The target was elongation factor P hydroxylase from Gammaproteobacteria, possibly one domain of the full protein. The site lay on two helical stretches and an adjoining loop, and the binder was a 115-residue nanobody. All structures and binding outcomes here were predicted by computation, not measured.

Target sequence: MHAIVPPASSPCSQSSAASASSVCASMALPIELEQLISVFHAVFFEPFNTQLIAHGQEPLYSPATPSQPAKIIFSHDYFASALHEVAHWCVAGAERRKLEDYGYWYAPDGRSEDQQKEFERVEVRPQALEWIFSVAAGQPFRVSADNLAQGLGPSGAFKQAICDQAQVFCREGLPSRPAMFVEALEQAFGQSHTLNPAHYVIDAL

Starting nanobody: QVQLQESGGGLVQPGGSLRLSCAASGSVFSIIFMGWYRQPPGKQREWVATIISDSVKIYADSVKGRFAISRDNAKNTVYLQMNDLKPEDTAVYYCNAFRRSGNSWGQGTQVTVSS

Co-folded model of the target and the binder:
Amino acid sequence: MHAIVPPASSPCSQSSAASASSVCASMALPIELEQLISVFHAVFFEPFNTQLIAHGQEPLYSPATPSQPAKIIFSHDYFASALHEVAHWCVAGAERRKLEDYGYWYAPDGRSEDQQKEFERVEVRPQALEWIFSVAAGQPFRVSADNLAQGLGPSGAFKQAICDQAQVFCREGLPSRPAMFVEALEQAFGQSHTLNPAHYVIDAL
Amino acid sequence: QVQLQESGGGLVQPGGSLRLSCAASGSVFSIIFMGWYRQPPGKQREWVATIISDSVKIYADSVKGRFAISRDNAKNTVYLQMNDLKPEDTAVYYCNAFRRSGNSWGQGTQVTVSS
Repeated sequence: MHAIVPPASSPCSQSSAASASSVCASMALPIELEQLISVFHAVFFEPFNTQLIAHGQEPLYSPATPSQPAKIIFSHDYFASALHEVAHWCVAGAERRKLEDYGYWYAPDGRSEDQQKEFERVEVRPQALEWIFSVAAGQPFRVSADNLAQGLGPSGAFKQAICDQAQVFCREGLPSRPAMFVEALEQAFGQSHTLNPAHYVIDAL
Repeated sequence: QVQLQESGGGLVQPGGSLRLSCAASGSVFSIIFMGWYRQPPGKQREWVATIISDSVKIYADSVKGRFAISRDNAKNTVYLQMNDLKPEDTAVYYCNAFRRSGNSWGQGTQVTVSS
């Protein structure tokens, strides 16, 4: 049975409107992840013409076409994977959202020191947002380090930068898309006080 | 179960105003947030506005600046103030409640903008 649920007694419009929920024959997802996807669609499908799609072989962002919404595709069907891709989408500006994106910075045979430095630089804001979304959804957060390089996890400087950036968001506020999503996550998952800086301390990493 | 009852529709001239109301009853604690959709004659239902919180309100581009969504939590009621109405706003307007267990819909209220 597909996860798409048309409204009771309403016209067939929800299925024809390219519903915010997928109509594909999908495997069963954990209830919390189905709720996350539904919340994302309720907030962003109409204003941003964007869907959050499970069951990806690999992370992929596909921009909208005249016949299809933009798609944020996450892999492994983990809650954290979905939040990670949404966080990257939230950082992407309007011009970037017109481009396909594979959701990672890839260097075969590992990253040079300069490539690792650039990777960490571009990941600070998305992972700070991912942390904030995790708190808003009552979920754990871990710093992501794709180990395509030989042998190293995230640096202490990288963890500190993510922590500092989350603190900045608490002090100065969130950009529009993250702010909307945090409020929706809090309401859907029964959380509050997400922008309390006490959540975002280095010891929690 | 959540029941939604819309009211406030009617016939209005171009440039006029209407205020729609949607009263929720039943298991209202299950409502996460509410919104408005509309179905123009011969067309599919389209989104109009969503209220996530008193400070977070989202509108379709076609109604920005003319429509305002609001709520009264004590009455479990959401409102849609529609100003500067145009013939293309003619539609059946549906209230929607997004809930963890699925969406709830009202029966709709007709808005007709005609000279």

Residues were numbered sequentially along each chain, without an antibody numbering scheme. On the target, one helical stretch presented Q35, S38, V39, A42 and V43, the loop presented E46 and P47, and the other stretch presented M180, E183, A184, Q187 and A188. The nanobody met them with I32 and F33 of CDR1, framework W47, I52, S53, V56 and I58 of CDR2, and F98 and R100 of CDR3.

Every mutation below was made in the nanobody. Each mutant was built on, and compared with, the best design so far, called the reference.

Carrying I58L, the binder was predicted to bind less well than the starting design. In CDR2, I58 had rested against target P47 and M180. Leucine kept M180 but exchanged P47 for V43. The two side chains are equal in size and differ in branching, so shape probably mattered here as well as hydrophobicity. Isoleucine stayed.

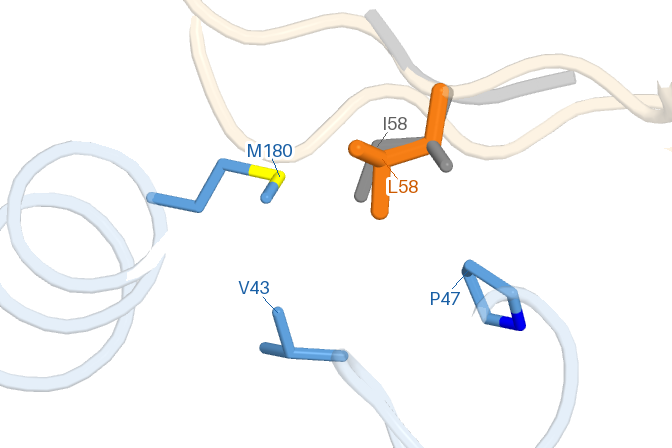
I58L near target V43, P47 and M180, with the old side chain gray, the new one orange and target residues blue. Each close-up shows one of several predicted models, with close polar atoms joined by dashes; the text follows the consensus of the predictions, so the two can differ.

The computed verdict on I32V with K57A was greatly reduced binding. I32 had lain against target Q187 and A188, while K57 in CDR2 had no stable contact. The mutant could not be placed on the target with confidence. Valine, one carbon shorter, may have fallen short of the helix, but the loss of lysine could also have contributed. Neither mutation was kept.

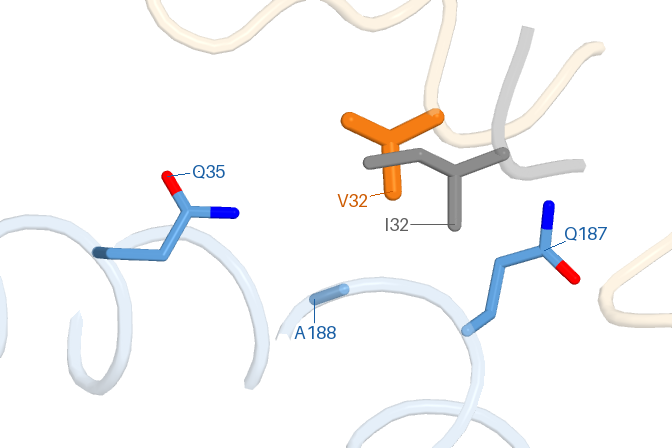
I32V beside target Q35, Q187 and A188.

S53N seemed to diminish predicted affinity sharply. The hydroxyl-bearing S53 had formed a hydrogen bond to target E183, and with asparagine no reliable binding arrangement emerged. An amide can also donate hydrogen bonds, but it is larger and holds its donor farther out, which may have suited this spot poorly. Serine remained.

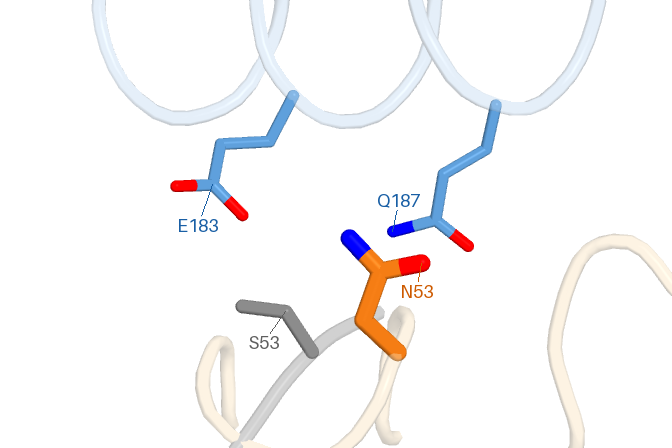
S53N laid onto the reference pose, near target E183 and Q187.

With F29S and R100K, the binder was predicted to improve on the reference. Position 29 in CDR1 had no lasting target contact as either residue. R100 had leaned on target Q35 and hydrogen-bonded to the backbone of A188, and lysine retained only the Q35 contact. The contacts did not explain the gain, and neither mutation could be credited alone. Both entered the reference.

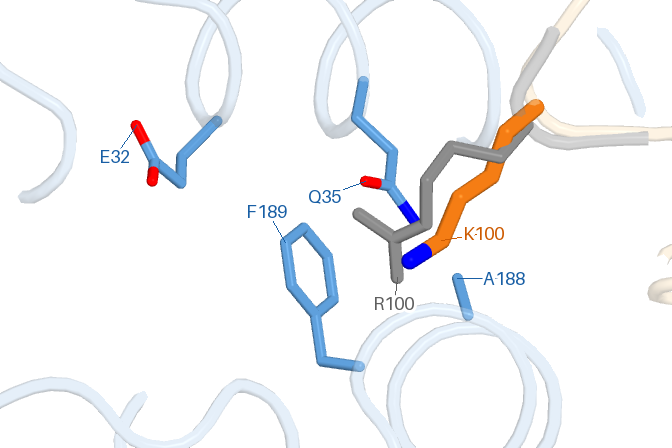
R100K among target E32, Q35, A188 and F189.

For R99T, the modelled verdict was improved binding. Neither arginine nor threonine at this CDR3 position touched the target consistently, and nearby K100 loosened its hold on target Q35. Again the contacts offered no explanation, although an indirect effect on loop shape or charge was conceivable. T99 was carried forward.

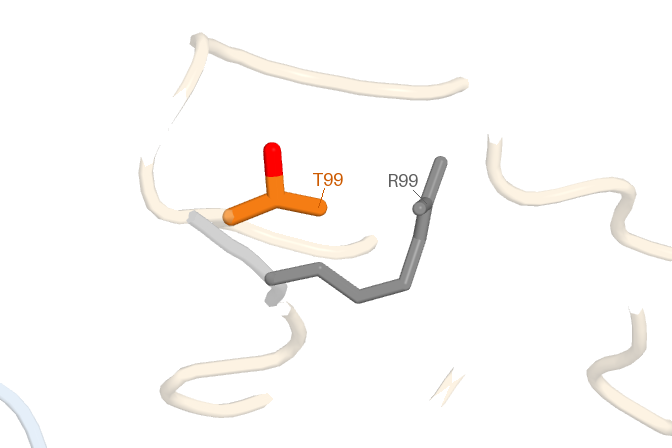
R99T, with no target residue close enough to be drawn.

F33Y together with S55N appeared to lower computed affinity greatly. F33 had sat on target A42 and V43, whereas S55 in CDR2 only grazed E183. The mutant had no trustworthy placement. Tyrosine adds a hydroxyl that is costly to bury against nonpolar side chains, a plausible cause, though S55N was not tested separately. The reference stood.

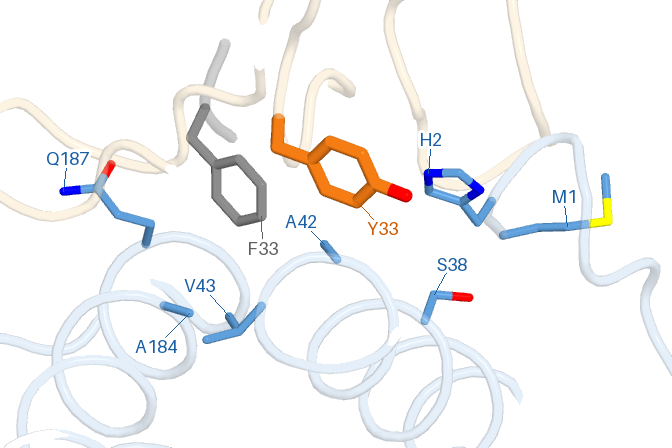
F33Y with surrounding target residues, including A42, V43, A184 and Q187.

Bearing I58V and F98D, the binder was expected to bind far more weakly than the reference. Valine kept target P47 but lost M180. The F98 ring had by now covered target I4, S38, V39 and A42, and aspartate replaced all of this with a hydrogen bond to S38. Binder F33 traded V43 for V39, A184 and Q187, while I32 lost Q187. One polar bond probably could not repay the nonpolar contact lost at both mutated positions, and the pair was dropped.

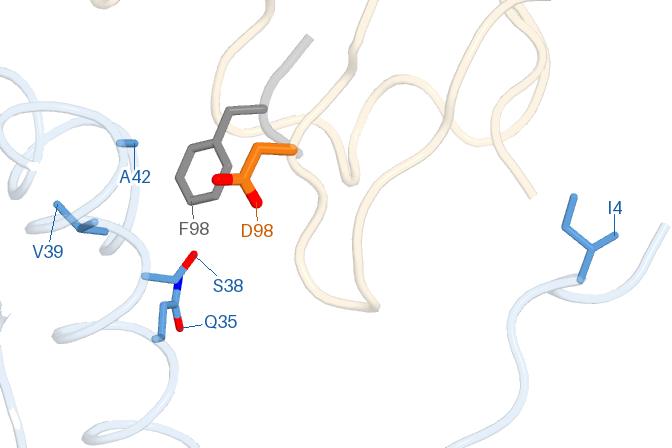
F98D facing target I4, Q35, S38, V39 and A42.

The prediction for I32V with F33R was a large loss of binding. These CDR1 neighbors had spanned the two helical stretches, I32 on target Q187 and A188 and F33 on A42 and V43. No dependable complex was obtained. Arginine would bring a charge onto a nonpolar patch, but I32V had already appeared in a much weaker mutant, so either could have been responsible. Both were discarded.

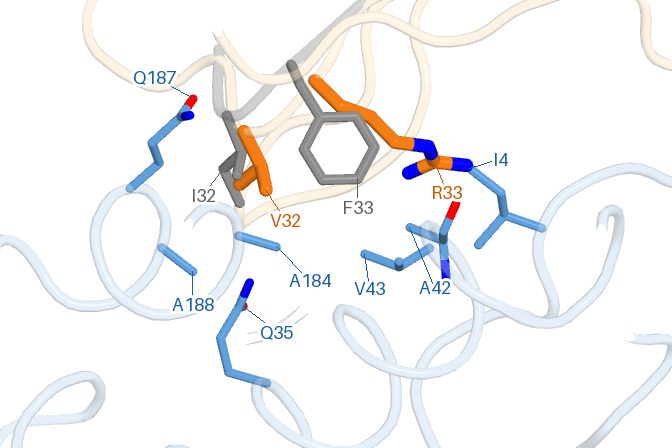
F33R and I32V laid onto the reference pose, near target A42, V43, A184, Q187 and A188.

I32R combined with F98A seemed to leave predicted affinity about intact. The binder, however, took a different pose. R32 gave up target Q187, kept A188, reached F189, and formed a salt bridge with E32 and a hydrogen bond to Q35. A98 touched only Q35, leaving the patch that phenylalanine had covered. The new polar contacts may have offset the missing ring, which did not make the ring dispensable in the original pose. The reference was retained.

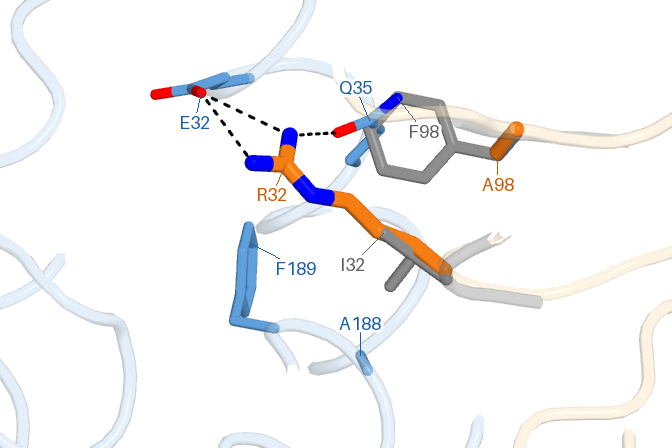
I32R and F98A, with the old binder laid onto the new pose, near target E32, Q35, A188 and F189.

Carrying S53T and N96F, the binder fell below the reference in predicted binding. S53 only brushed target E183 and Q187 in this reference, whereas threonine lay against both and hydrogen-bonded to E183. Position 96 in CDR3 made no steady contact before or after. The added contacts did not account for the decline, which could have come from either mutation, and neither was adopted.

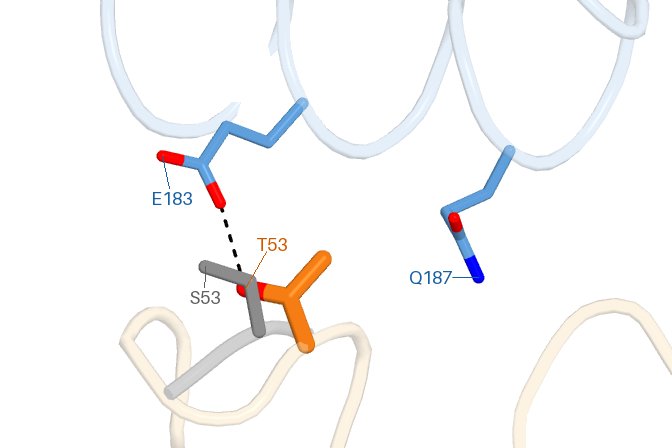
S53T beside target E183 and Q187.

The computed verdict on S53Y with I58L was roughly unchanged binding. This mutant also docked differently. Y53 left target E183 and Q187 to hydrogen-bond with E34, and L58 moved from P47 and M180 to Q187 and A188. Because both residues had new partners, the result said little about their fit at the original spots. The reference did not change.

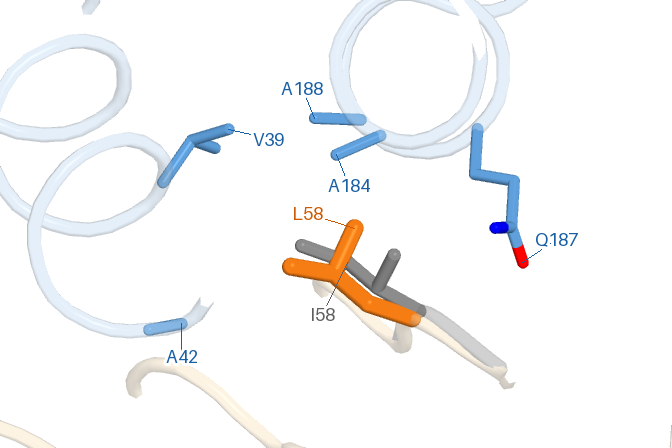
I58L, with the old binder laid onto the new pose, near target V39, A42, A184, Q187 and A188.

F98G appeared to weaken modelled affinity severely. Glycine removed the ring that had covered target I4, S38, V39 and A42, and no convincing pose remained. This single mutation suggested that the original pose relied on the ring, although glycine may also have made CDR3 more flexible. F98 stayed.

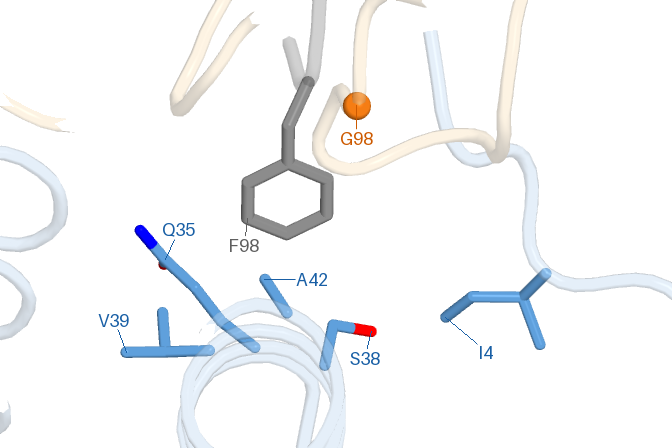
F98G opposite target I4, Q35, S38, V39 and A42.

With I52A, the binder was predicted to be greatly impaired relative to the reference. I52 had nestled among target V43, E183 and A184, its backbone hydrogen-bonded to Q187. The alanine mutant could not be docked reliably. Since alanine retains the same backbone groups, the likelier cause was the loss of nonpolar bulk bridging the two helical stretches. Isoleucine was kept.

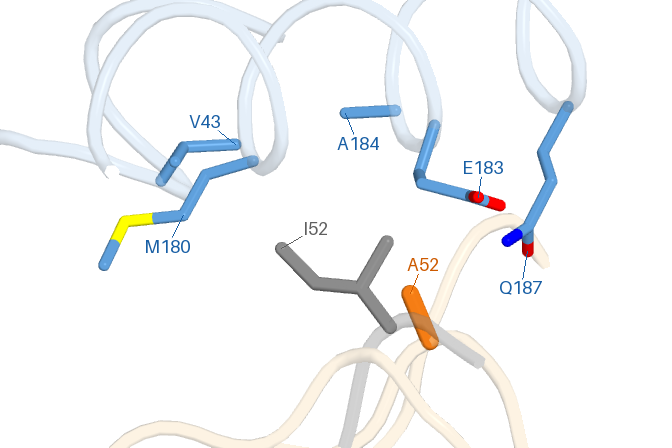
I52A laid onto the reference pose, among target V43, M180, E183, A184 and Q187.

For S55A with F98E, the predicted verdict was much weaker binding. S55 had made only glancing contact with target E183, while F98 had covered the patch around V39 and A42. The mutant's position was left uncertain. A carboxylate is a poor partner for such a surface, consistent with the aspartate mutant, though a role for S55A could not be excluded. Neither was retained.

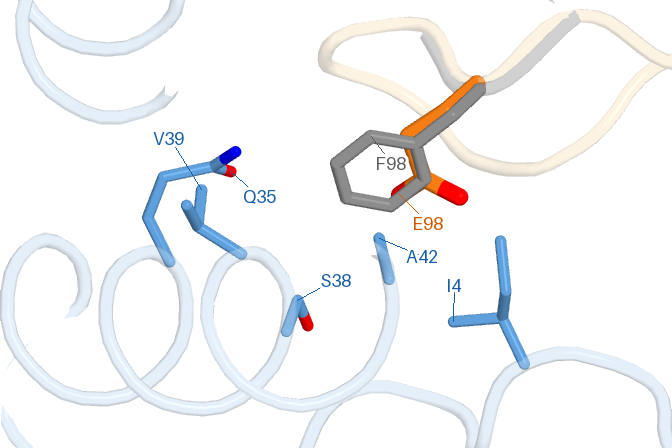
F98E laid onto the reference pose, near target I4, Q35, S38, V39 and A42.

I52E paired with K100Q seemed to cut computed affinity steeply. I52 had filled the space by target V43, E183 and A184, while K100 scarcely reached Q35 and A188. No credible pose was found. Glutamate would both remove hydrophobic contact and put a negative charge beside E183, making it the likelier cause, although the mutations were not separated. The pair was set aside.

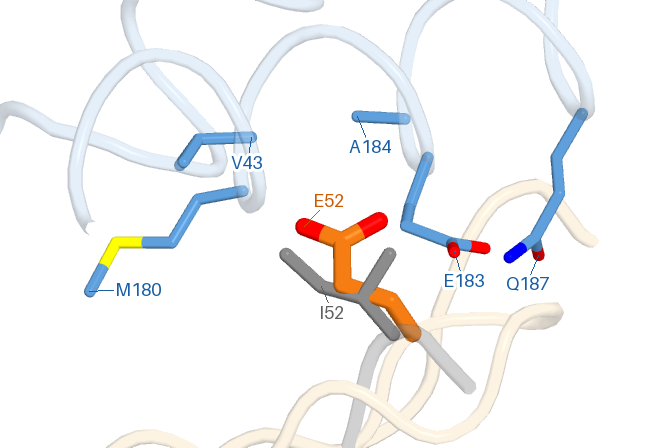
I52E laid onto the reference pose, among target V43, M180, E183, A184 and Q187.

Carrying V56N and K100L, the binder was predicted to bind better than the reference. V56 had rested on target M180 and E183. Asparagine kept M180, added A179 and hydrogen-bonded to E183, while leucine settled against Q35 and A188, which lysine had only skimmed. The pose shifted, bringing binder I32 and F33 onto A184 and moving I52 from A184 to M180. A donor for the carboxylate and a nonpolar side chain beside alanine both made chemical sense, but their shares were unknown. Both joined the reference.

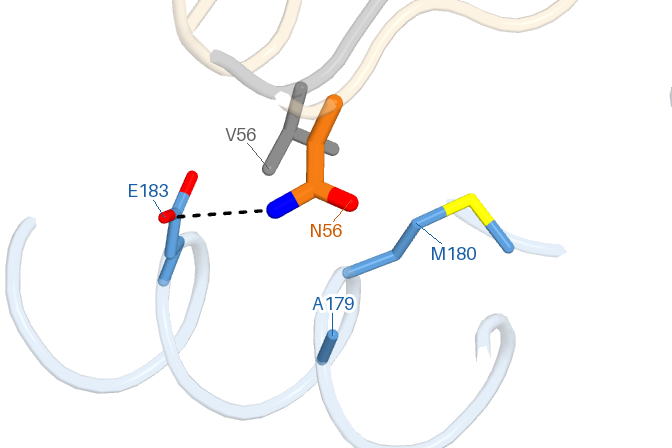
V56N beside target A179, M180 and E183.

The modelled verdict on S53Y with I58V was greatly reduced binding. S53, hydrogen-bonded to target E183 in this reference, gave way to a ring that lay on E183 and Q187 without that bond. V58 still touched P47 and M180. As the pose shifted, binder I52 regained A184, F33 lost it, and D54 came close to the like-charged E183. The lost bond and the repulsion plausibly both hurt, and the mutations were not kept.

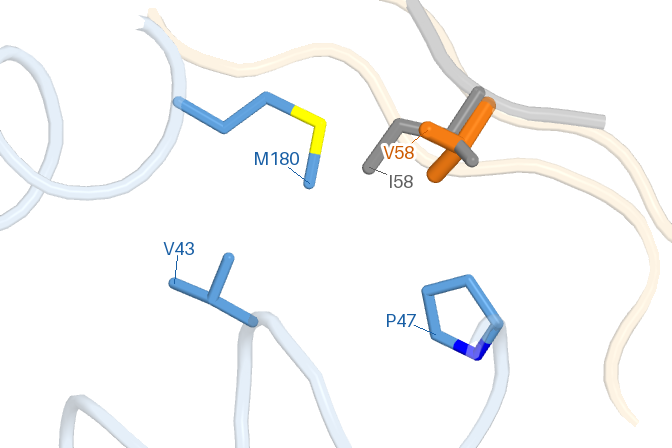
I58V near target V43, P47 and M180.

The best design overall was the V56N and K100L mutant, which differed from the start by F29S, V56N, R99T and R100L. It was predicted to bind far better than the starting nanobody, with a confidently modelled interface that included a hydrogen bond from the binder's I31 backbone to target Q187.

Final nanobody: QVQLQESGGGLVQPGGSLRLSCAASGSVSSIIFMGWYRQPPGKQREWVATIISDSNKIYADSVKGRFAISRDNAKNTVYLQMNDLKPEDTAVYYCNAFTLSGNSWGQGTQVTVSS

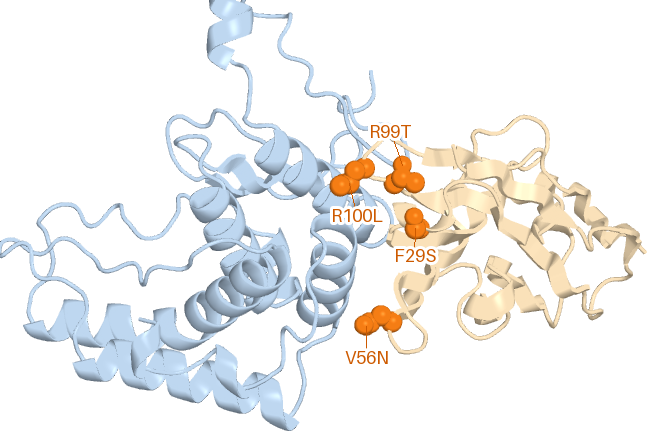
The final complex, with the target pale blue, the binder pale orange and side chains that differ from the start as orange spheres.

In sum, the predictions favored a binder that covered this target's small nonpolar side chains with large hydrophobic ones. The clearest cases were F98 over target S38, V39 and A42, and I52 against V43, M180 and E183. Supporting these were F33 on A42, V43 and A184, I32 on A184, Q187 and A188, I58 on P47 and M180, and L100 on Q35 and A188. Framework W47 lay on E46 and P47 but was never varied. At target E183, the favored partners were compact, neutral hydrogen-bond donors, S53 and N56.

The predictions argued against shrinking positions 52 or 98, placing acids there or near E183, enlarging S53, or reshaping I58. Changes to I32 and F33 also looked risky, though they were tested only in pairs. The mutants that broke these rules and still matched the reference did so in a different pose.